Designing a minibinder against a VOC family protein

The target is a VOC family protein from Hyphomicrobiales, possibly a single domain of a longer chain.

Target sequence: MDIQGIYAALATTNMAASERFYTLLFERRPDDRPMDSLIQWRGVAGANIQIFLNESNAGSSMCTIVVPNMDKARASLERVGLTLGKEKAGDFGRVAHIRDPDGNQLTLAEPPGATQAR

Starting binder, 67 residues: MKIEMSKYSRSELIAMGLALFAIADQEDEEKLYNSNLVYRGKVFVLIATKAEAEETMKEIKEYLESQ

In silico complex, binder last:
Amino acid sequence: MDIQGIYAALATTNMAASERFYTLLFERRPDDRPMDSLIQWRGVAGANIQIFLNESNAGSSMCTIVVPNMDKARASLERVGLTLGKEKAGDFGRVAHIRDPDGNQLTLAEPPGATQAR
Amino acid sequence: MKIEMSKYSRSELIAMGLALFAIADQEDEEKLYNSNLVYRGKVFVLIATKAEAEETMKEIKEYLESQ
């Protein structure tokens, strides 16, 4: 089958609040709004993310986003008024969480060593 | 959950381990979590309880150490 794209989907009960949050998070406005209940960002590190209106699933979604440097990611979020939670370290690197307006959990994840070697 | 380790690069397995760590860091031990991993132009869907995530993380670590 021919595939043109895949979207990670996060549910919201408040499209306007979610649009504001994710515009700050991604530092750009949505690339597309196919309908009032759906907004989309394409090319977020080569992947696609969409936010859709769904009252029963809002707050139940999780998304893990891999970043090369947790300290730089934290600083970028602070500059736009977003607070990343305290990081935890494990066998695969470091993670820190932030919740969107609906309580969906976003996890920023820094793998060990690849960009910090020398 | 069951992962065919040889189908993924080292960096992909590490990213999957990080996404499982996010699940393992949750509080509800009975809940089945459904998490998206956004990595290098791909979206992976990871579905696990906290305990399954912890078990799978151990398996990934053991595989990577054996390579």

The site spans several target strands and the loops beside them. The binder's first strand pairs with the target strand running from M62 to V66, its first helix lies across target T64, T107 and the loop from K88 to G93, and its second helix meets target D91 and F92. All structures and effects on binding described here are computed, and none has been measured in a laboratory.

Substitutions are always in the binder. Each mutant is made from, and compared with, the working design, meaning the best one so far.

1. If we introduce I23→K, should we expect the binder to improve? No, expect a steep decline. I23, in the first helix, rests against target M62, and the mutant has no reliable predicted placement on the target. A charged lysine is probably a poor partner for that greasy methionine.

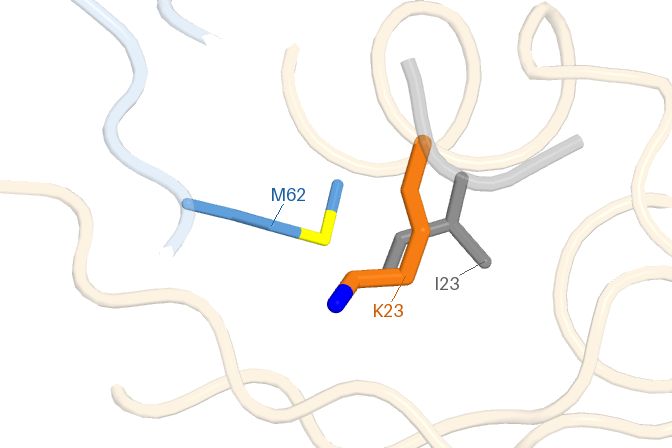
The I23→K substitution beside target M62, with the old side chain in gray, the new one in orange and target residues in blue. Each close-up shows one of several predicted models, with close polar atoms joined by dashes; the text follows the consensus of the predictions, so the two can differ.

2. Does Y39→N/L64→S weaken or strengthen the binder's grip? It is predicted to weaken it greatly. Y39, in the first strand, lies against target V66, while binder L64, in the second helix, only grazes target F92. Both become smaller and more polar, and the modelled complex becomes uncertain. Either substitution could be responsible.

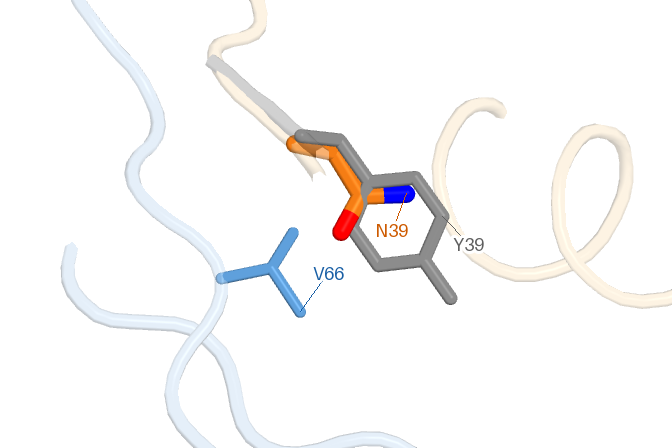
Y39→N shown with target V66.

3. Is the G17→L mutant predicted to bind more strongly or more weakly? Much more weakly. G17, in the first helix, makes only glancing contact with target F92. Leucine might seem a natural partner for that ring, yet no dependable binding arrangement emerges. The contacts do not explain why.

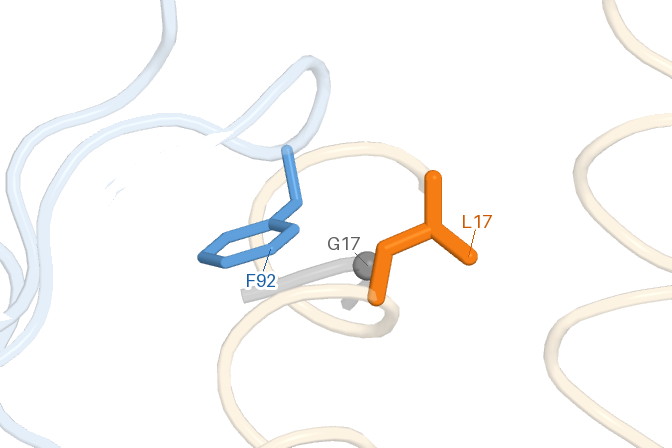
G17→L shown with target F92.

4. Might N36→Q/R40→E be expected to bind more poorly? No, it is predicted to bind far better, and it becomes the working design. In the first strand, Q36 keeps the asparagine's contacts with target A8 and C63 and its backbone pairing with target M62 and T64. Its longer side chain hydrogen-bonds to the backbone of target A9 instead of M62. In the following loop, R40 hardly reaches target A45, whereas E40 forms a backbone hydrogen bond with it. Both substitutions plausibly help, but neither can be credited alone.

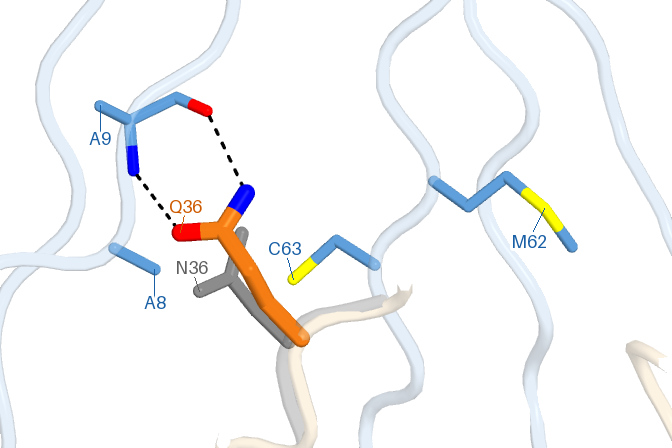
N36→Q shown with target A8, A9, M62 and C63.

5. Should we expect an improvement from Q36→S? No, expect a sharp decline, with no trustworthy model of the complex. Serine can still supply the backbone for strand pairing, but it is probably too short to cover target A8 and C63 or reach the backbone of target A9. The side chain evidently matters here.

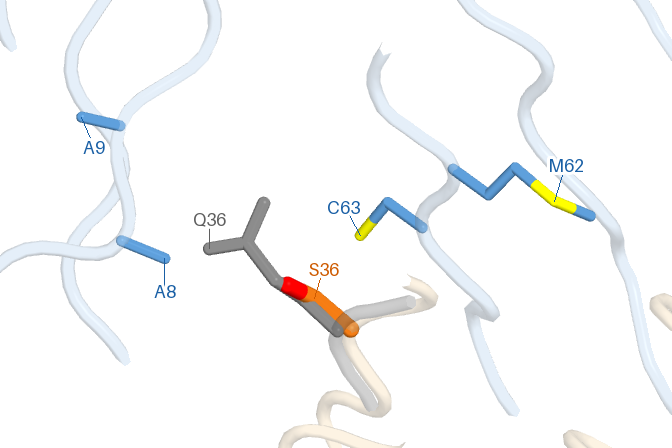
Q36→S shown with target A8, A9, M62 and C63.

6. Does I23→A/L37→F loosen or tighten the grip? The prediction is a much looser grip. In the working design, I23 only brushes target M62, while L37, in the first strand, sits against target T64. The mutant cannot be placed with confidence. Alanine may leave a gap or phenylalanine may crowd the strand, and this pair cannot separate those explanations.

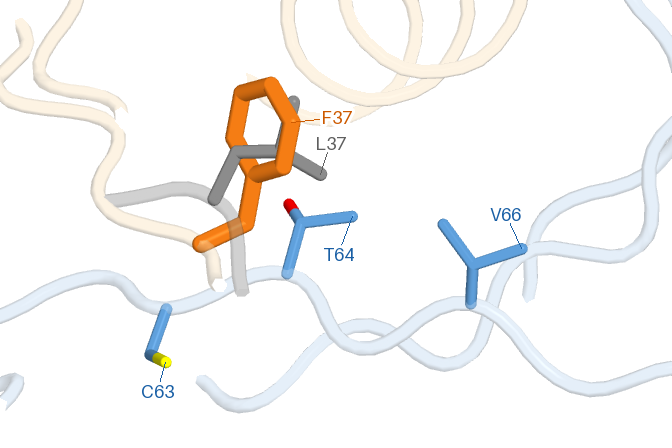
L37→F overlaid on the earlier design's pose, with target C63, T64 and V66.

7. Is A15→K/G41→A predicted to strengthen or weaken binding? To weaken it severely, leaving the binder's position unresolved. A15, in the first helix, lies just within reach of target V66, and loop residue G41 makes a backbone hydrogen bond with target A45. A charge near valine or a less flexible loop could each be costly.

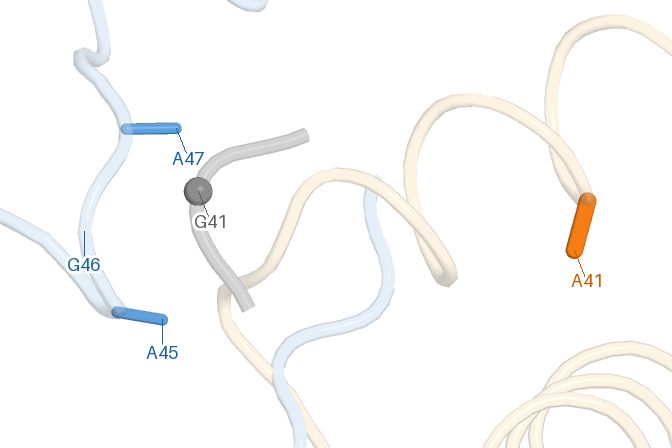
G41→A overlaid on the earlier design's pose, with target A45, G46 and A47.

8. Might the L37→S mutant be expected to bind more poorly? Yes, far poorer binding is expected. Leucine fits against target T64, but serine scarcely touches it. Binder A19 also loses contact with T64, and E40 loses its backbone bond to target A45. Leucine's nonpolar bulk seems to help seat both the neighboring helix and the loop.

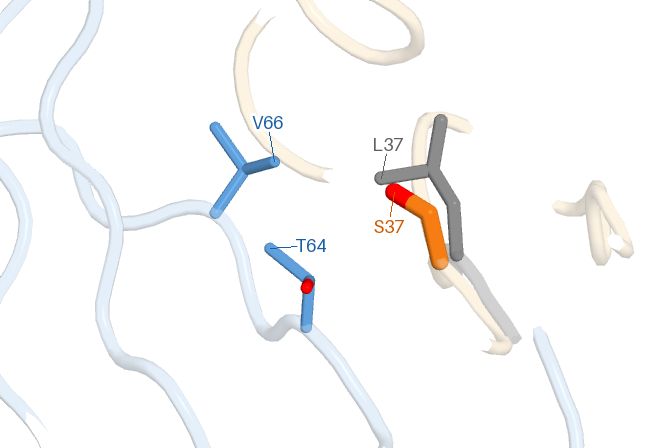
L37→S shown with target T64 and V66.

9. If we introduce L18→Y, should the binder improve? No, a large decline is predicted. From the first helix, L18 fits among target F92, G93, A109 and P111, a largely nonpolar pocket. With tyrosine, no convincing complex is found. A rigid ring with a polar tip probably suits that pocket poorly.

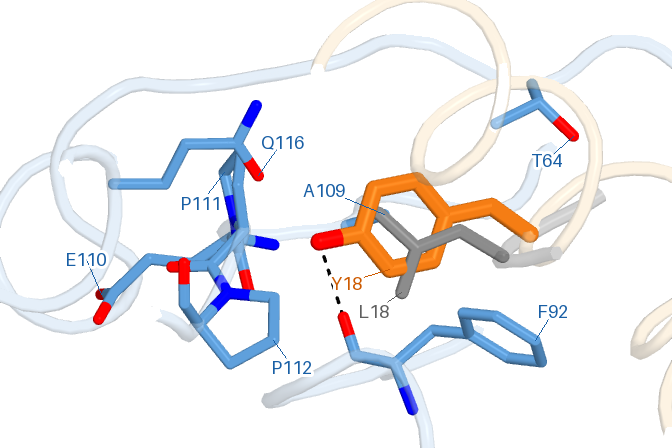
L18→Y shown with surrounding target residues, including F92, A109 and P111.

10. Does Y33→F/V38→H weaken or strengthen the grip? It is predicted to weaken it drastically, and the binding arrangement becomes unclear. Both positions belong to the first strand, where Y33 leans on target M62 and V38 pairs with the backbone of target T64. Replacing a strand-favoring valine with a polar ring is the bolder change, though this mutant alone cannot assign blame.

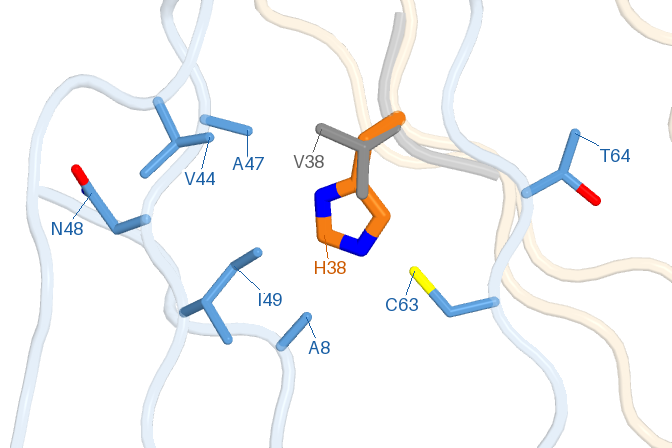
V38→H shown with nearby target residues, including A8, V44, A47, C63 and T64.

11. Is S35→N predicted to strengthen or weaken binding? To strengthen it, so N35 joins Q36 and E40 in the working design. This first-strand position keeps its contact with target M62, and the amide adds hydrogen bonds to the backbone of target C63 and T64 and to the T64 side chain. Binder Q36 also gains a bond to the target M62 backbone while losing contact with C63. The added polar bonds probably secure the paired strands.

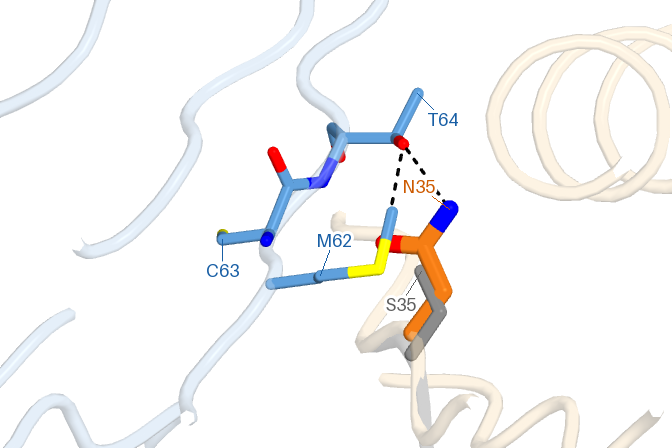
S35→N shown with target M62, C63 and T64.

12. Might G41→F be expected to bind more poorly? Yes, much poorer binding is expected, with no credible placement for the binder. G41 bonds to target A45 through its backbone. Glycine can adopt backbone angles that other residues resist, so adding a side chain may distort this loop.

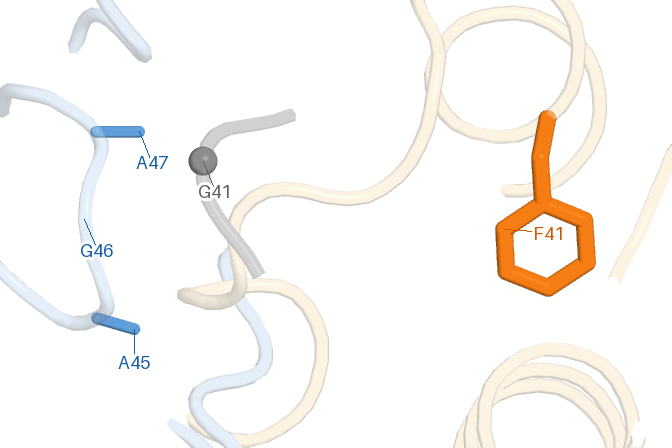
G41→F overlaid on the earlier design's pose, with target A45, G46 and A47.

13. Should we expect N35→H to improve the binder? No, expect a major decline. Histidine still touches target M62 and hydrogen-bonds to target T64, but the bond to the target C63 backbone disappears. Binder Q36 trades its bond to target M62 for contact with C63, and binder A19 loses touch with target T64. The ring apparently cannot reproduce the compact amide's geometry.

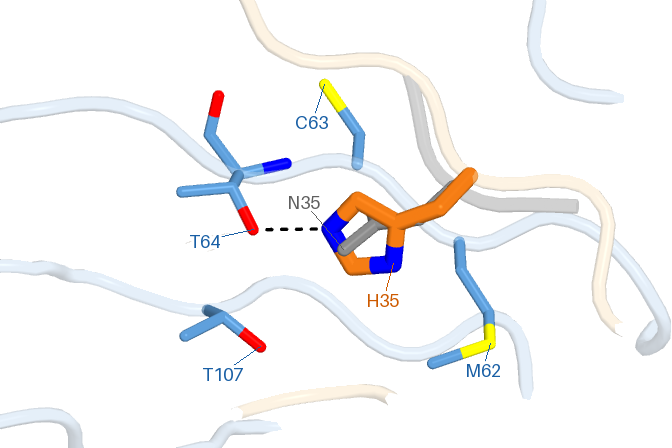
N35→H shown with target M62, C63, T64 and T107.

14. Does G17→W/Y39→A loosen or tighten the grip? Neither, the predicted grip is essentially unchanged, and the mutant is not kept. Tryptophan spreads over target G90, D91 and F92, while alanine still touches target V66. Binder V38 gains a backbone bond to V66 and binder K61 reaches F92, but binder L18 and M57 lose contact with that ring. Gains and losses may cancel. Size alone therefore seems an unlikely explanation for the G17→L result.

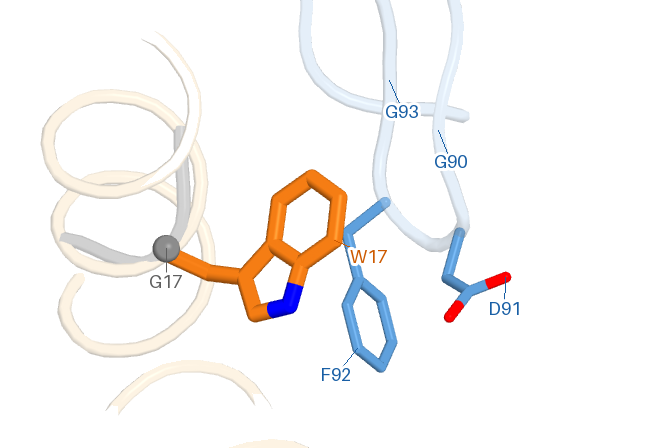
G17→W shown with target G90, D91, F92 and G93.

15. Is V43→F predicted to strengthen or weaken binding? To weaken it. In the second strand, phenylalanine touches target I6 and A8 just as valine does. However, binder V38 loses its backbone bond to target T64, and binder E40 and G41 lose theirs to target A45. The larger side chain seems to nudge the strand and loop out of alignment.

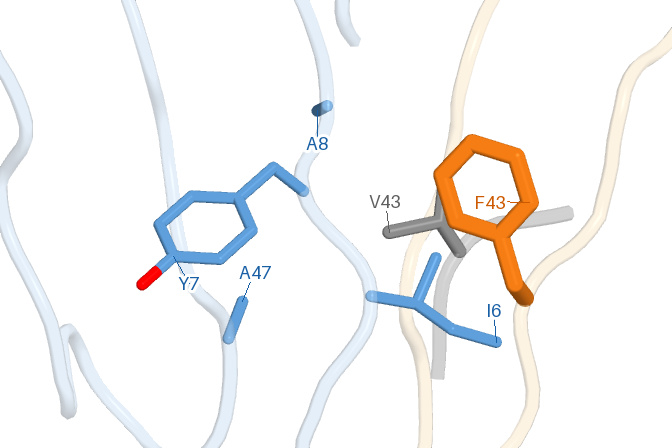
V43→F shown with target I6, Y7, A8 and A47.

16. Might G41→A by itself be expected to bind more poorly? Yes, far poorer binding is expected, and the model cannot settle on a complex. Even a methyl group is costly at the position that bonds to target A45. Together with the phenylalanine result, this suggests that the loop needs glycine's flexibility or its lack of a side chain.

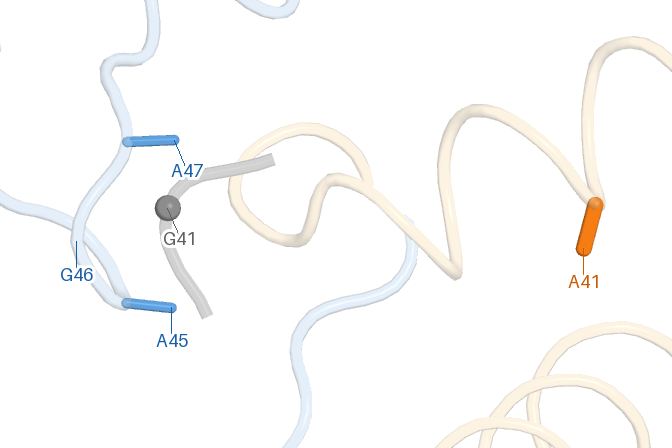
G41→A overlaid on the earlier design's pose, with target A45, G46 and A47.

17. If we introduce Y33→F alone, should we expect an improvement? No, expect no meaningful change, so the working design keeps Y33. Either ring lies against target M62, and the hydroxyl appears dispensable. This points to V38→H as the likelier cause of the earlier pair's decline.

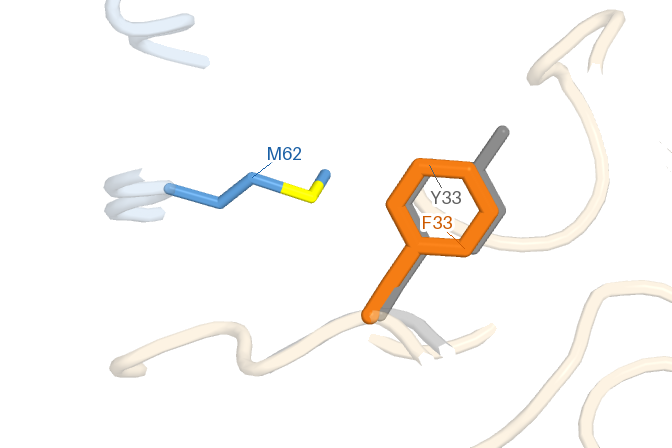
Y33→F shown with target M62.

18. Does L18→H weaken or strengthen the grip? It is predicted to weaken it greatly. Histidine still meets target F92, A109 and P111, adds contact with target V66 and hydrogen-bonds to the F92 backbone. But it loses target G93, and binder A19 loses target T64. The new bond apparently cannot repay the cost of putting a polar ring in this nonpolar pocket.

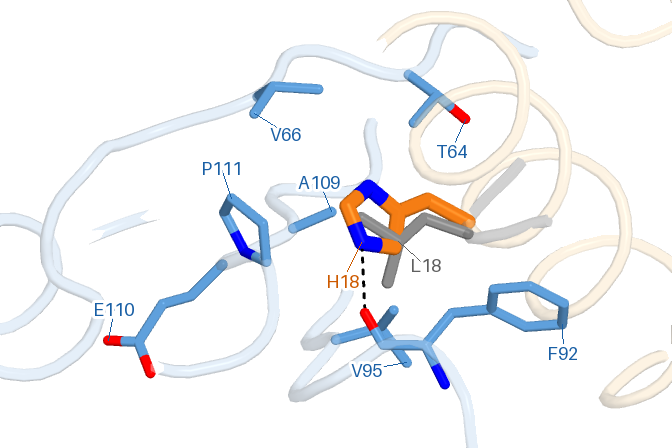
L18→H shown with nearby target residues, including V66, F92, A109 and P111.

19. Is A19→I/M57→Y predicted to strengthen or weaken binding? To weaken it greatly, with no reliable bound structure. A19, in the first helix, sits against target T64, and M57, in the second, rests on target F92. Both replacements are bulkier and may crowd these contacts, but their effects cannot be separated.

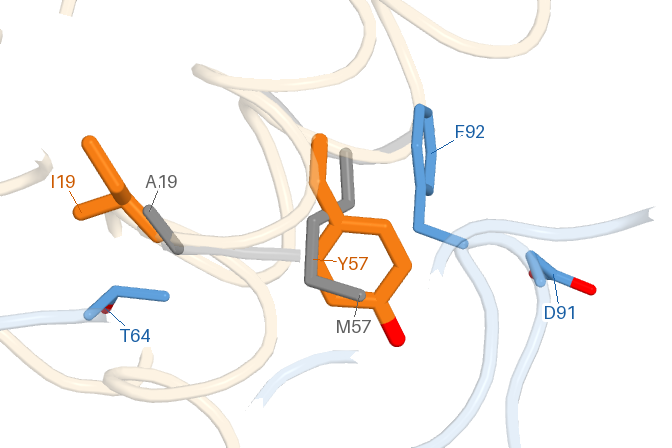
A19→I/M57→Y shown with target T64, D91 and F92.

The best design overall carries S35→N/N36→Q/R40→E. It is predicted to bind far better than the starting binder, and its interface is modelled with confidence.

Final binder: MKIEMSKYSRSELIAMGLALFAIADQEDEEKLYNNQLVYEGKVFVLIATKAEAEETMKEIKEYLESQ

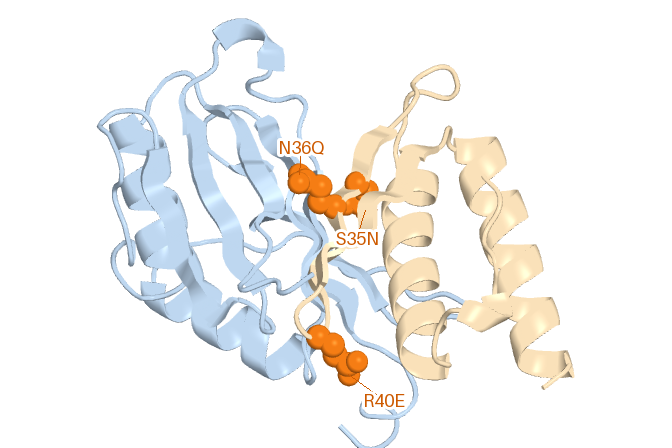
The final complex, with the target in pale blue, the binder in pale orange and side chains that differ from the start as orange spheres.

For this target, the predictions favor a binder strand paired with target M62 to T64 and reinforced by amide side chains, namely asparagine at binder position 35 and glutamine at 36. They favor leucine at 37 against target T64, valine at 38 and 43, and an aromatic ring at 33 against target M62. The loop beside target A45 does best with glycine at 41, next to the E40 that arrived with Q36.

On the first helix, the predictions favor leucine at 18 in the pocket formed by target F92, A109 and P111, and isoleucine over lysine at 23. Binder F21 against target K88 to G90, D25 paired with target K88, and K61 paired with target D91 also support the modelled interface, though none was varied. The changes to avoid are polar rings at 18 or 35, serine at 36 or 37, added bulk at 43, and a side chain at 41.